Client: Let's take this design from the start. The target is a TauD/TfdA-like domain-containing protein from an alphaproteobacterium, and the binder is a nanobody. I number each chain sequentially as shown.
Target sequence: MRRADAGARRLRRAPLRRTAAGRRAMTPEVRVERIGQEGEPIVIVDGFAPDPDRLIAEGCAAPLQADGGNYPGVRAPVDPRYCEEVGALVAAAARRVFGHAERLTFDRVLFSLTTTPPAALRLAQRLPHIDAVEPGRLALVHYLGRRAWGGTRFFRHRTTGFETIGPDRHAAYLAALADDLAREGEPPPGYIAGETGLFVPIAHVTARPNRAVLYRSHLLHCAAIDHGRVLPADPATGRLTIAAFLSAA
Starting nanobody: QVQLVESGGGLVQAGGSLRLSCAASGYTSDIQVMGWFRQAPGKEREGVAAMTTSDGFTLYADSVKGRFTISRDKGKNTVYLQMDSLKPEDTATYYCAALSSDRGGDLDFHWGQGTQVTVSS

The predicted pose of the binder on its target:
């Protein structure tokens, strides 16, 4: 049964149960930023999970492997306890910020470790992307690593001016992107570090331990990864996150 | 890999019509967009028309709107460019192009070898 929380505003919550490590969880601090010229909201939460050290330990033990998708690294499922721990907070944000008050489903929840070398990136991995076009689809990125890894960047597509790609924009976006690539060529191998000939950064959420960002899946985005950084294959030292893909109504 | 083969180019008088065809072969189920580009001698390549394969959305260059129509065969990976009311400035090599995305979401861009269209005044 979902428990209602104080929502997306910065409020003290009731103390959580003690974790397996015997520590009390920090009270989450929620803020909303409106980004770009379209004013799309993103939700940033510090102190997101009650026991981030347990999640890191679980990620280190997880069977990380390529999942056949477009993620430039390896992934493994997250134990459903995670959704029980964070679900009420995410549901409150979905209701208050995105207007979805009827239901929330965690469709996929994955440990994610960025491992693909820049020279091995496929074309789609060298471009900002969306996760879904439907307005009820949300994405969550939860940063677990302790090092100063990059976070998540959001973009505007230059030719169309689109920052969000909804159902009525998707065909126009694909046609324009094909024309862009024909005219200007493919981007060079490498993670996007900033502005390109095709895309302009409109926001950057920096990674911090136990920070999460929640946003509509129709936003153009990618992971923020410096080109010169070594991407360790060890989840204890690498860019470890939890990515969640949600359906809300 | 996807291969694209154009046909239907030729010489035509101003005001006339031509119909270009582009047949795609190979792993064609992954094609998301097909379209036409052209390049005249001494000019930069420009987009002419594009169509998405899923829902048939079309995009045209302003210079050809109302005169050219992109279409495709249902169940086949062939697109057509019907070119009506042709003008001498439409003279160019016309290239078919396609954007594909595989099941992993990777993108690839494909070109045909081109077909010549010459419009005499």
């Amino acid at each position: 049964m979902r428990r209602a929380d104080a929502g997306a505003r910065r409020l003290r919550r009731a103390p959580l149960r003690r974790t397996a490590a015997g520590r009390r969880a920090m009270t989450p601090e929620v803020r909303v930023e409106r980004i770009g010229q379209e004013g799309e909201p993103i939700v940033i939460v510090d102190g997101f999970a009650p026991d981030p050290d347990r999640l890191i330990a679980e990620g280190c033990a997880a069977p990380l492997q390529a999942d056949g998708g477009n993620y430039p690294g390896v992934r493994a499922p997250v134990d459903p306890r995670y959704c029980e721990e964070v679900g009420a907070l995410v549901a409150a944000a979905a209701r208050r910020v995105f207007g979805h008050a009827e239901r929330l489903t965690f469709d996929r929840v994955l440990f994610s470790l960025t491992t693909t070398p820049p020279a091995a990136l496929r074309l789609a991995q060298r471009l900002p992307h969306i996760d879904a076009v439907e307005p009820g689809r949300l994405a969550l990125v939860h940063y677990l690593g302790r090092r100063a890894w990059g976070g998540t960047r959001f973009f505007r597509h230059r030719t169309t001016g689109f920052e969000t790609i909804g159902p009525d924009r998707h065909a126009a976006y694909l046609a324009a992107l094909a024309d862009d690539l024909a005219r200007e060529g493919e981007p060079p191998p490498g993670y996007i570090a900033g502005e390109t000939g095709l895309f302009v950064p409109i926001a950057h959420v920096t990674a911090r331990p136990n920070r999460a960002v929640l946003y509509r899946s129709h936003l153009l985005h990618c992971a923020a990864i410096d080109h010169g950084r070594v991407l360790p294959a060890d989840p204890a030292t690498g860019r470890l996150t939890i990515a969640a893909f949600l359906s809300a109504a | 890999q996807v291969q694209l083969v154009e046909s239907g180019g030729g010489l035509v008088q101003a005001g006339g019509s031509l119909r270009l065809s582009c047949a795609a072969s190979g792993y064609t189920s992954d094609i998301q967009v097909m379209g036409w580009f052209r390049q005249a001698p001494g000019k930069e390549r420009e987009g002419v028309a594009a169509m998405t394969t899923s829902d048939g959305f079309t995009l045209y260059a302003d210079s050809v709107k109302g005169r050219f129509t992109i279409s495709r065969d249902k169940g086949k990976n062939t697109v057509y460019l019907q070119m009506d009311s042709l003008k001498p400035e439409d003279t160019a090599t016309y290239y078919c192009a396609a954007l594909s995305s595989d099941r992993g979401g990777d993108l690839d861009f494909h070109w045909g070898q081109g077909t010549q269209v010459t419009v005499s005044s």
How does the nanobody sit?

Consultant: It lies mainly across alanine-rich helical surface on the target, with its CDR3 reaching a neighbouring loop. From CDR2, T52 and F57 rest on target A171, F57 also covers A172, and L59 meets A175. V33 in CDR1 touches L174, A175 and A178. In CDR3, L99 covers A178, L107 sits against L123 and A124, and F109 meets A178 and A182. D106 forms a salt bridge with target R122, while G104 shares a backbone-to-backbone hydrogen bond with N70. Framework residues F37 and W111 complete the contact around D179 and A182. All of this is modelled: no nanobody discussed here has been made or tested, and every binding effect is a computed prediction.

Client: Start with a double mutant, F57R in CDR2 and G105S in CDR3. Does binding survive F57R plus G105S intact?

Consultant: No, it is predicted to weaken, so the starting design remains the best design so far. F57 covers A171 and A172, and G105 only grazes N70 and A124. The mutant's placement is uncertain, so its new contacts can't be read. A charged arginine probably suits the alanines less well than an aromatic ring, but the pair doesn't show how much G105S contributes.

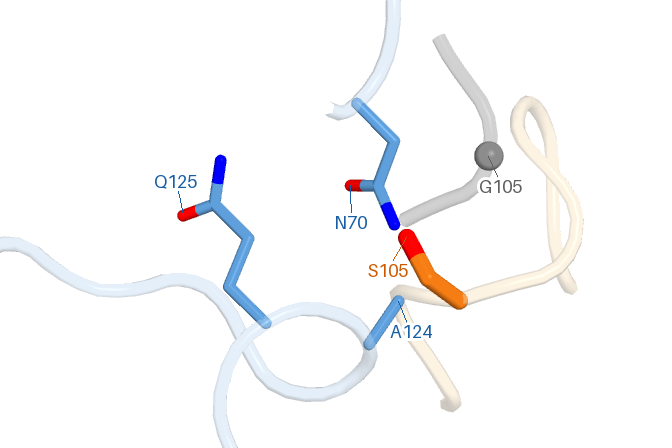
G105S, with the old side chain in gray, the new one in orange and target residues N70, A124 and Q125 in blue, the variant laid onto the earlier pose. Dashes in these pictures mark polar contacts in a single prediction; a bond that most other predictions lack is treated as absent in the text.

Client: Next, G104S alone, in CDR3. Verdict on G104S?

Consultant: Beneficial, by prediction, and S104 is carried forward in the best design so far. G104 has its backbone hydrogen bond with N70; in the mutant that bond is no longer seen, and S104 lightly touches G68, G69, N70 and R122. Those contacts don't explain the gain. What they do suggest is that this spot has room for a small side chain.

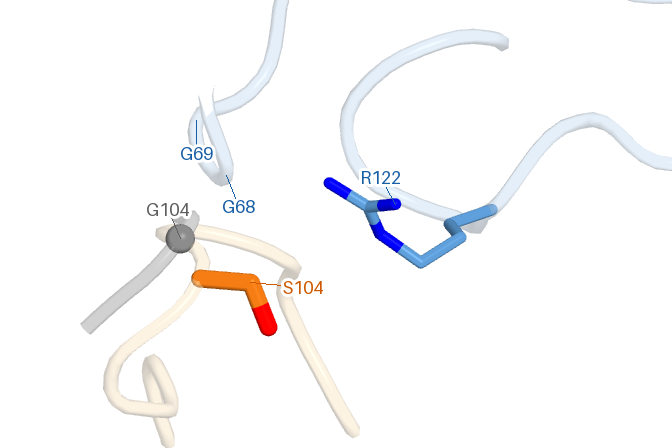
G104S beside target residues G68, G69 and R122.

Client: Now L59V in CDR2 together with D106L in CDR3. Is the L59V and D106L variant predicted to be the better binder here?

Consultant: No, predicted far worse, and the best design so far is unchanged. L59 rests on A175. D106 pairs with R122 and its side chain also hydrogen-bonds to the backbone of L123 and A124. No dependable arrangement emerges for the mutant. Greasy leucine is probably a poor neighbour for charged R122, though L59V may share the blame.

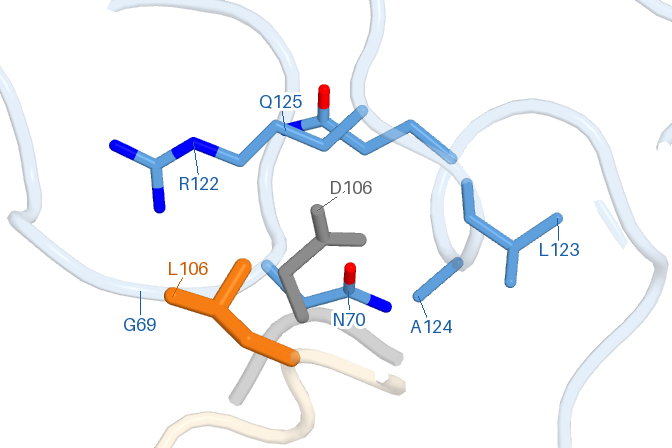
D106L among target residues G69, N70, R122, L123, A124 and Q125.

Client: Back to position 57, with F57S on its own. Does the F57S variant outperform the best design so far at binding?

Consultant: No, it is predicted to underperform by a wide margin, and F57 stays. In the current best, F57 spreads over A171, A172 and A175. The serine mutant has no reliable modelled pose. With a single replacement the loss traces to this position: serine is small and polar, and likely can't replace the ring's cover over three alanines.

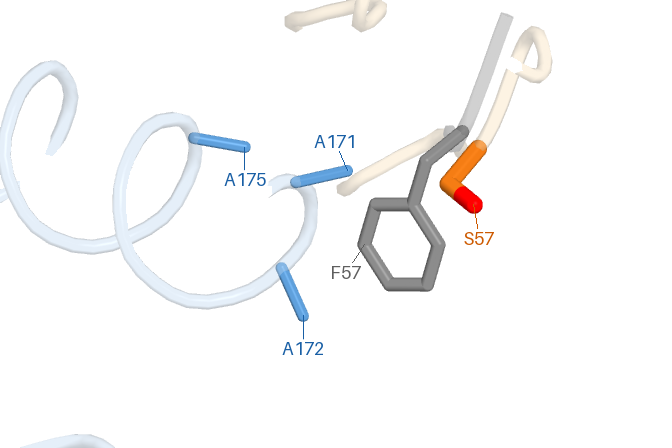
F57S beside target residues A171, A172 and A175.

Client: And D55I with F57E, both in CDR2? Does this pair make the binder stickier to the target?

Consultant: No, much less sticky, according to the prediction, so neither is kept. D55 only brushes A171, whereas F57 covers all three alanines. The model can't place this mutant with confidence. Glutamate brings charge to a non-polar patch, which likely hurts, but D55I isn't tested separately.

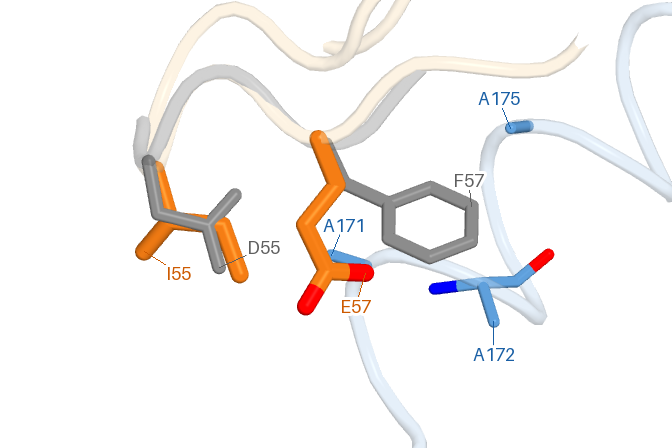
D55I and F57E near target residues A171, A172 and A175, the variant laid onto the earlier pose.

Client: Try D55N with S104T. Does binding survive D55N plus S104T intact?

Consultant: Yes, intact: the prediction is about level, and the best design so far stays as it was. N55 still just brushes A171. T104 now sits against G69, where S104 made only light contacts. Elsewhere, the binder's R45 gains a side-chain hydrogen bond to the backbone of A182, and L59 reaches A176. These additions bring no clear predicted benefit; threonine is only slightly larger than serine, which may be why it is tolerated.

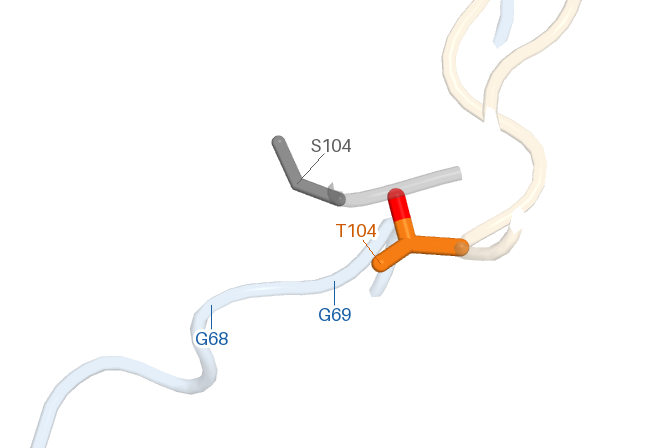
S104T beside target residues G68 and G69, the old binder laid onto the new pose.

Client: L107T alone, in CDR3. Verdict on L107T?

Consultant: Detrimental, and heavily so in the prediction; L107 stays. That leucine sits against L123 and A124, and the threonine mutant yields no trustworthy pose to compare. Threonine is smaller and more polar, so it probably fills this greasy contact poorly.

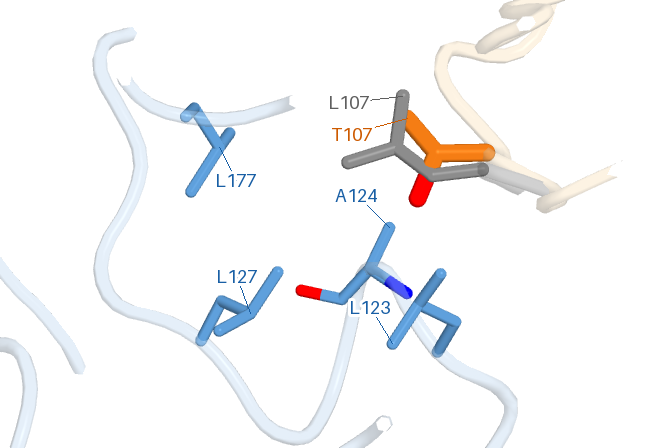
L107T near target residues L123, A124, L127 and L177.

Client: What about D106G together with L107I? Is the D106G and L107I variant predicted to be the better binder here?

Consultant: No, predicted comparable, so the best design so far is retained. G106 gives up the salt bridge with R122 and the side-chain hydrogen bonds, leaving faint contact with N70 and A124. I107 keeps both L123 and A124. Isoleucine is as greasy as leucine, which may help preserve that contact. The surprise is how little losing the salt bridge seems to cost, though one replacement could be masking the other.

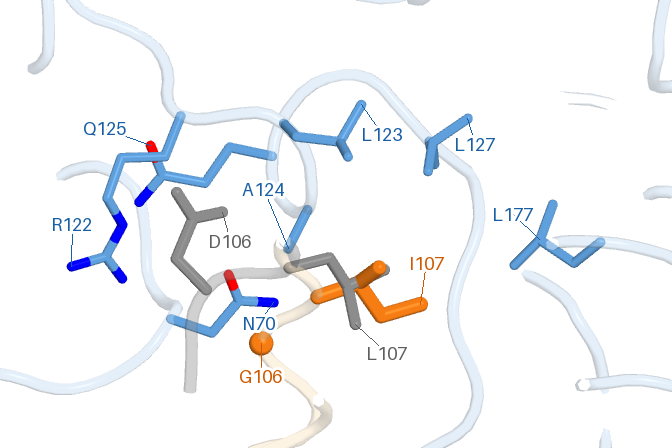
D106G and L107I among target residues N70, R122, L123, A124, Q125, L127 and L177.

Client: L99F, also in CDR3. Does the L99F variant outperform the best design so far at binding?

Consultant: No, it is predicted to underperform, and L99 stays. Leucine covers A178 here, while the phenylalanine mutant isn't placed clearly enough to show what replaces that contact. The larger ring may simply be too big for the space.

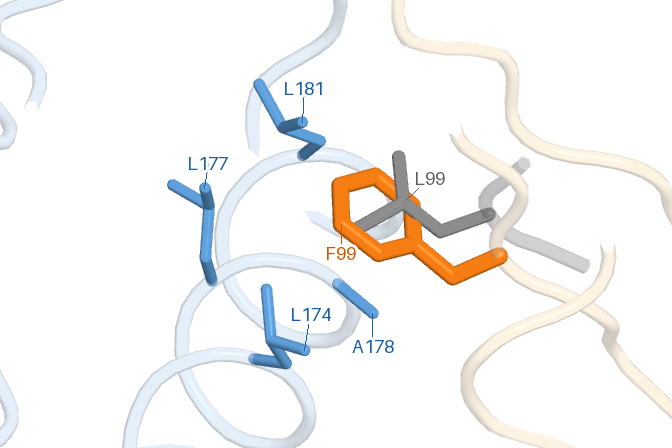
L99F near target residues L174, L177, A178 and L181.

Client: Now F57Y in CDR2 with F109L in CDR3. Does this pair make the binder stickier to the target?

Consultant: Yes, stickier, by prediction, and both replacements enter the best design so far. Y57 still covers A171, A172 and A175, consistent with a need for an aromatic ring there. L109 keeps L181 and A182 but gives up the A178 contact that F109 has. The gain can't be assigned to either replacement alone.

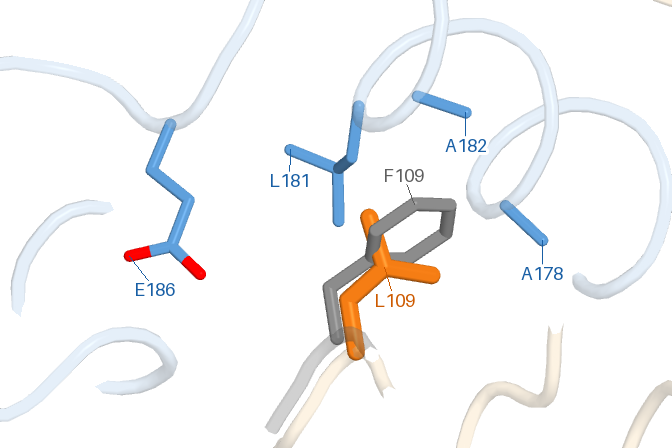
F109L beside target residues A178, L181, A182 and E186.

Client: With those in place, take L107I by itself. Does binding survive L107I intact?

Consultant: No, it is predicted to weaken, so L107 stays. I107 keeps A124 but loses L123, and S104 loses its contact with G69. Isoleucine is equally greasy but branches differently, so shape probably matters here. Alongside D106G, in the earlier background, the same replacement held both contacts and came out level, so its cost may depend on its surroundings.

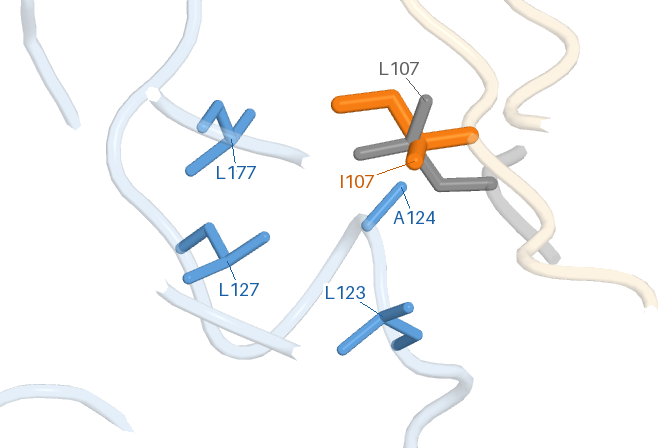
L107I near target residues L123, A124, L127 and L177.

Client: L59M in CDR2 with D106R in CDR3. Verdict on the pair?

Consultant: Detrimental, by a large predicted margin, and neither is kept. L59 rests on A175, and D106 pairs with R122 while hydrogen-bonding to the backbone of A124. The mutant's interface can't be resolved. Arginine facing the target's own arginine puts like charges together, a likely problem, but L59M isn't separated out.

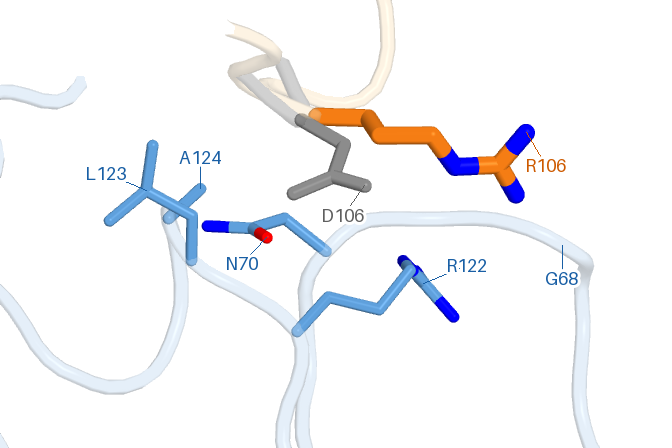
D106R near target residues G68, N70, R122, L123 and A124.

Client: And S104M with L107H, both in CDR3? Is the S104M and L107H variant predicted to be the better binder here?

Consultant: No, predicted far worse, and the best design so far holds. S104 sits on G69 and L107 on L123 and A124; neither contact can be followed into the mutant, whose pose is unsettled. Methionine is much bulkier than serine, and histidine more polar than leucine. Either could plausibly do harm, and the pair doesn't say which does.

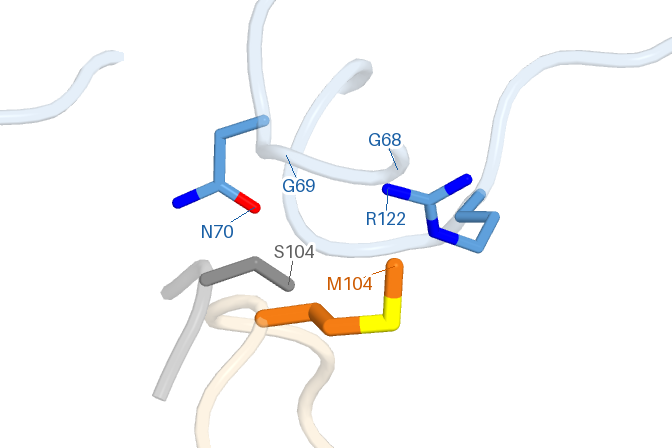
S104M beside target residues G68, G69, N70 and R122.

Client: T52V in CDR2 with S101E in CDR3. Does this variant outperform the best design so far at binding?

Consultant: Yes, it is predicted to outperform, and V52 and E101 are carried forward. T52 touches A171; V52 touches both A171 and A175, as might be expected of a less polar side chain among alanines. Position 101 has no steady target contact before or after, so the contacts favour T52V as the source without proving it.

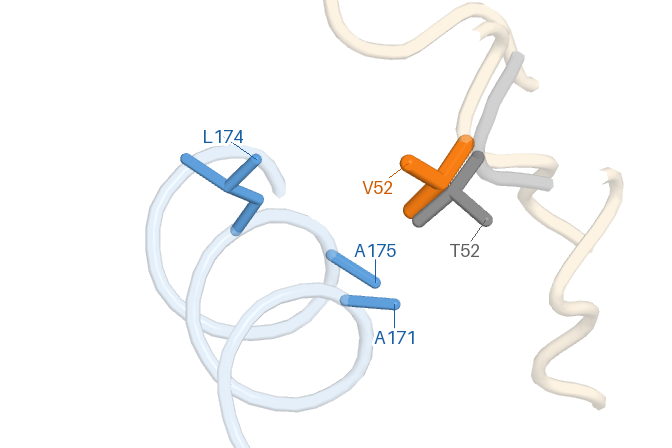
T52V near target residues A171, L174 and A175.

Client: M34F in CDR1 with D108A in CDR3. Does this pair make the binder stickier to the target?

Consultant: Yes, stickier, in the prediction, and both join the best design so far. The contacts don't say why: position 34 has no steady contact with the target either way, and position 108 merely grazes L123 as aspartate or as alanine. The credit stays with the pair.

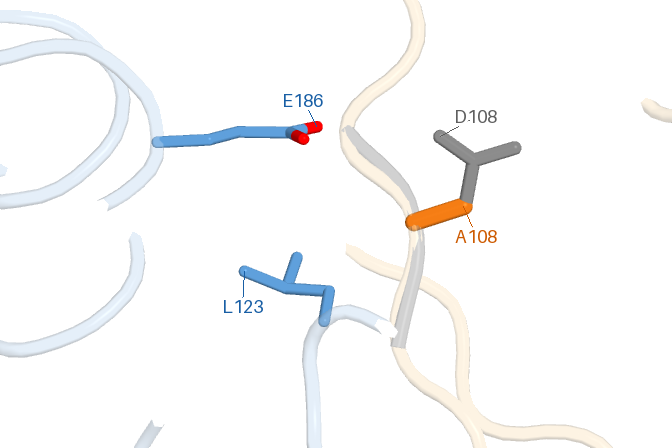
D108A near target residues L123 and E186.

Client: A50I with D55G, both in CDR2. Does binding survive A50I plus D55G intact?

Consultant: Yes, and it is predicted to improve, so both are carried forward. A50 barely reaches A175, whereas I50 sits firmly against A175 and D179. G55 drops the faint touch on A171, and V33 and L59 lose their contacts with A175. The larger, greasy isoleucine may compensate for those losses, but D55G isn't isolated.

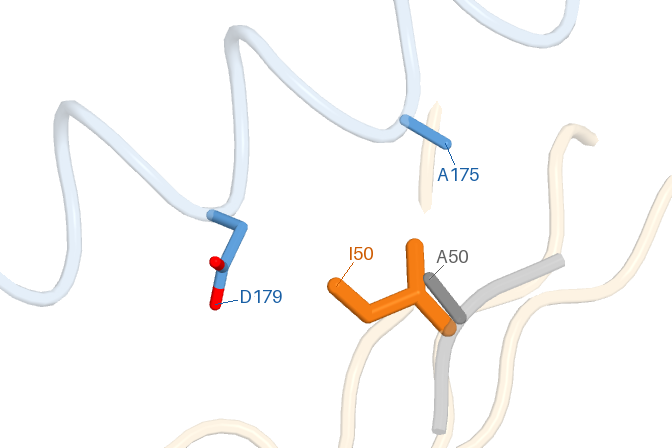
A50I beside target residues A175 and D179.

Client: So which design finishes as the overall best?

Consultant: This last one, predicted far better than the starting nanobody and with a confidently modelled interface. It carries M34F, A50I, T52V, D55G, F57Y, S101E, G104S, D108A and F109L. Its S104 has the backbone-to-backbone hydrogen bond with N70 that the starting glycine had.
Final nanobody: QVQLVESGGGLVQAGGSLRLSCAASGYTSDIQVFGWFRQAPGKEREGVAIMVTSGGYTLYADSVKGRFTISRDKGKNTVYLQMDSLKPEDTATYYCAALSEDRSGDLALHWGQGTQVTVSS

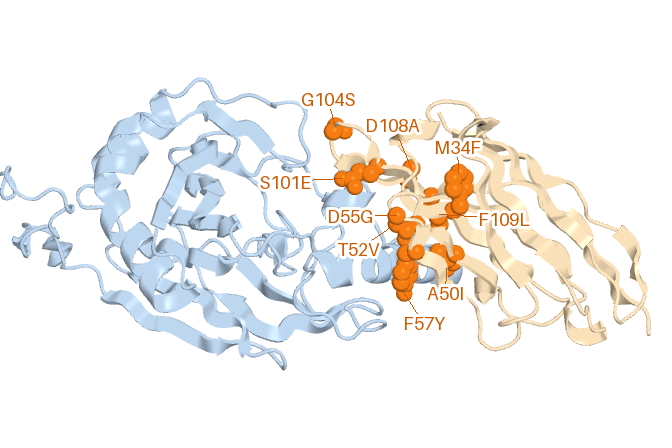
The whole final complex, with the target in pale blue, the binder in pale orange and the side chains that differ from the start as orange spheres.

Client: What does this target want from a binder?

Consultant: The predictions favor greasy side chains fitted to the alanine-rich helices, with a small residue near the glycine loop. Position 57 wants an aromatic ring over A171, A172 and A175: serine alone costs a lot, and the variants with arginine or glutamate also fall. Position 107 wants leucine against L123 and A124; threonine is poor, and isoleucine is at best conditional. Leucine at 99 looks better than phenylalanine. Valine at 52, isoleucine at 50 and leucine at 109 all appear in improved designs, though each arrives with a partner.

At 104, keep the side chain small: serine helps, threonine is tolerated in a pair, and methionine appears only in a pair that fails badly. At 106, aspartate suits R122, and the pairs bringing leucine or arginine do badly. Yet glycine there, paired with L107I, comes out level, so the salt bridge may not be essential. L59 is changed only alongside D106, so its own importance stays open, while V33, F37 and W111 make contacts that no replacement here tests. Above all, avoid putting charged or small polar groups against the alanine patch, or swapping L107 for something more polar.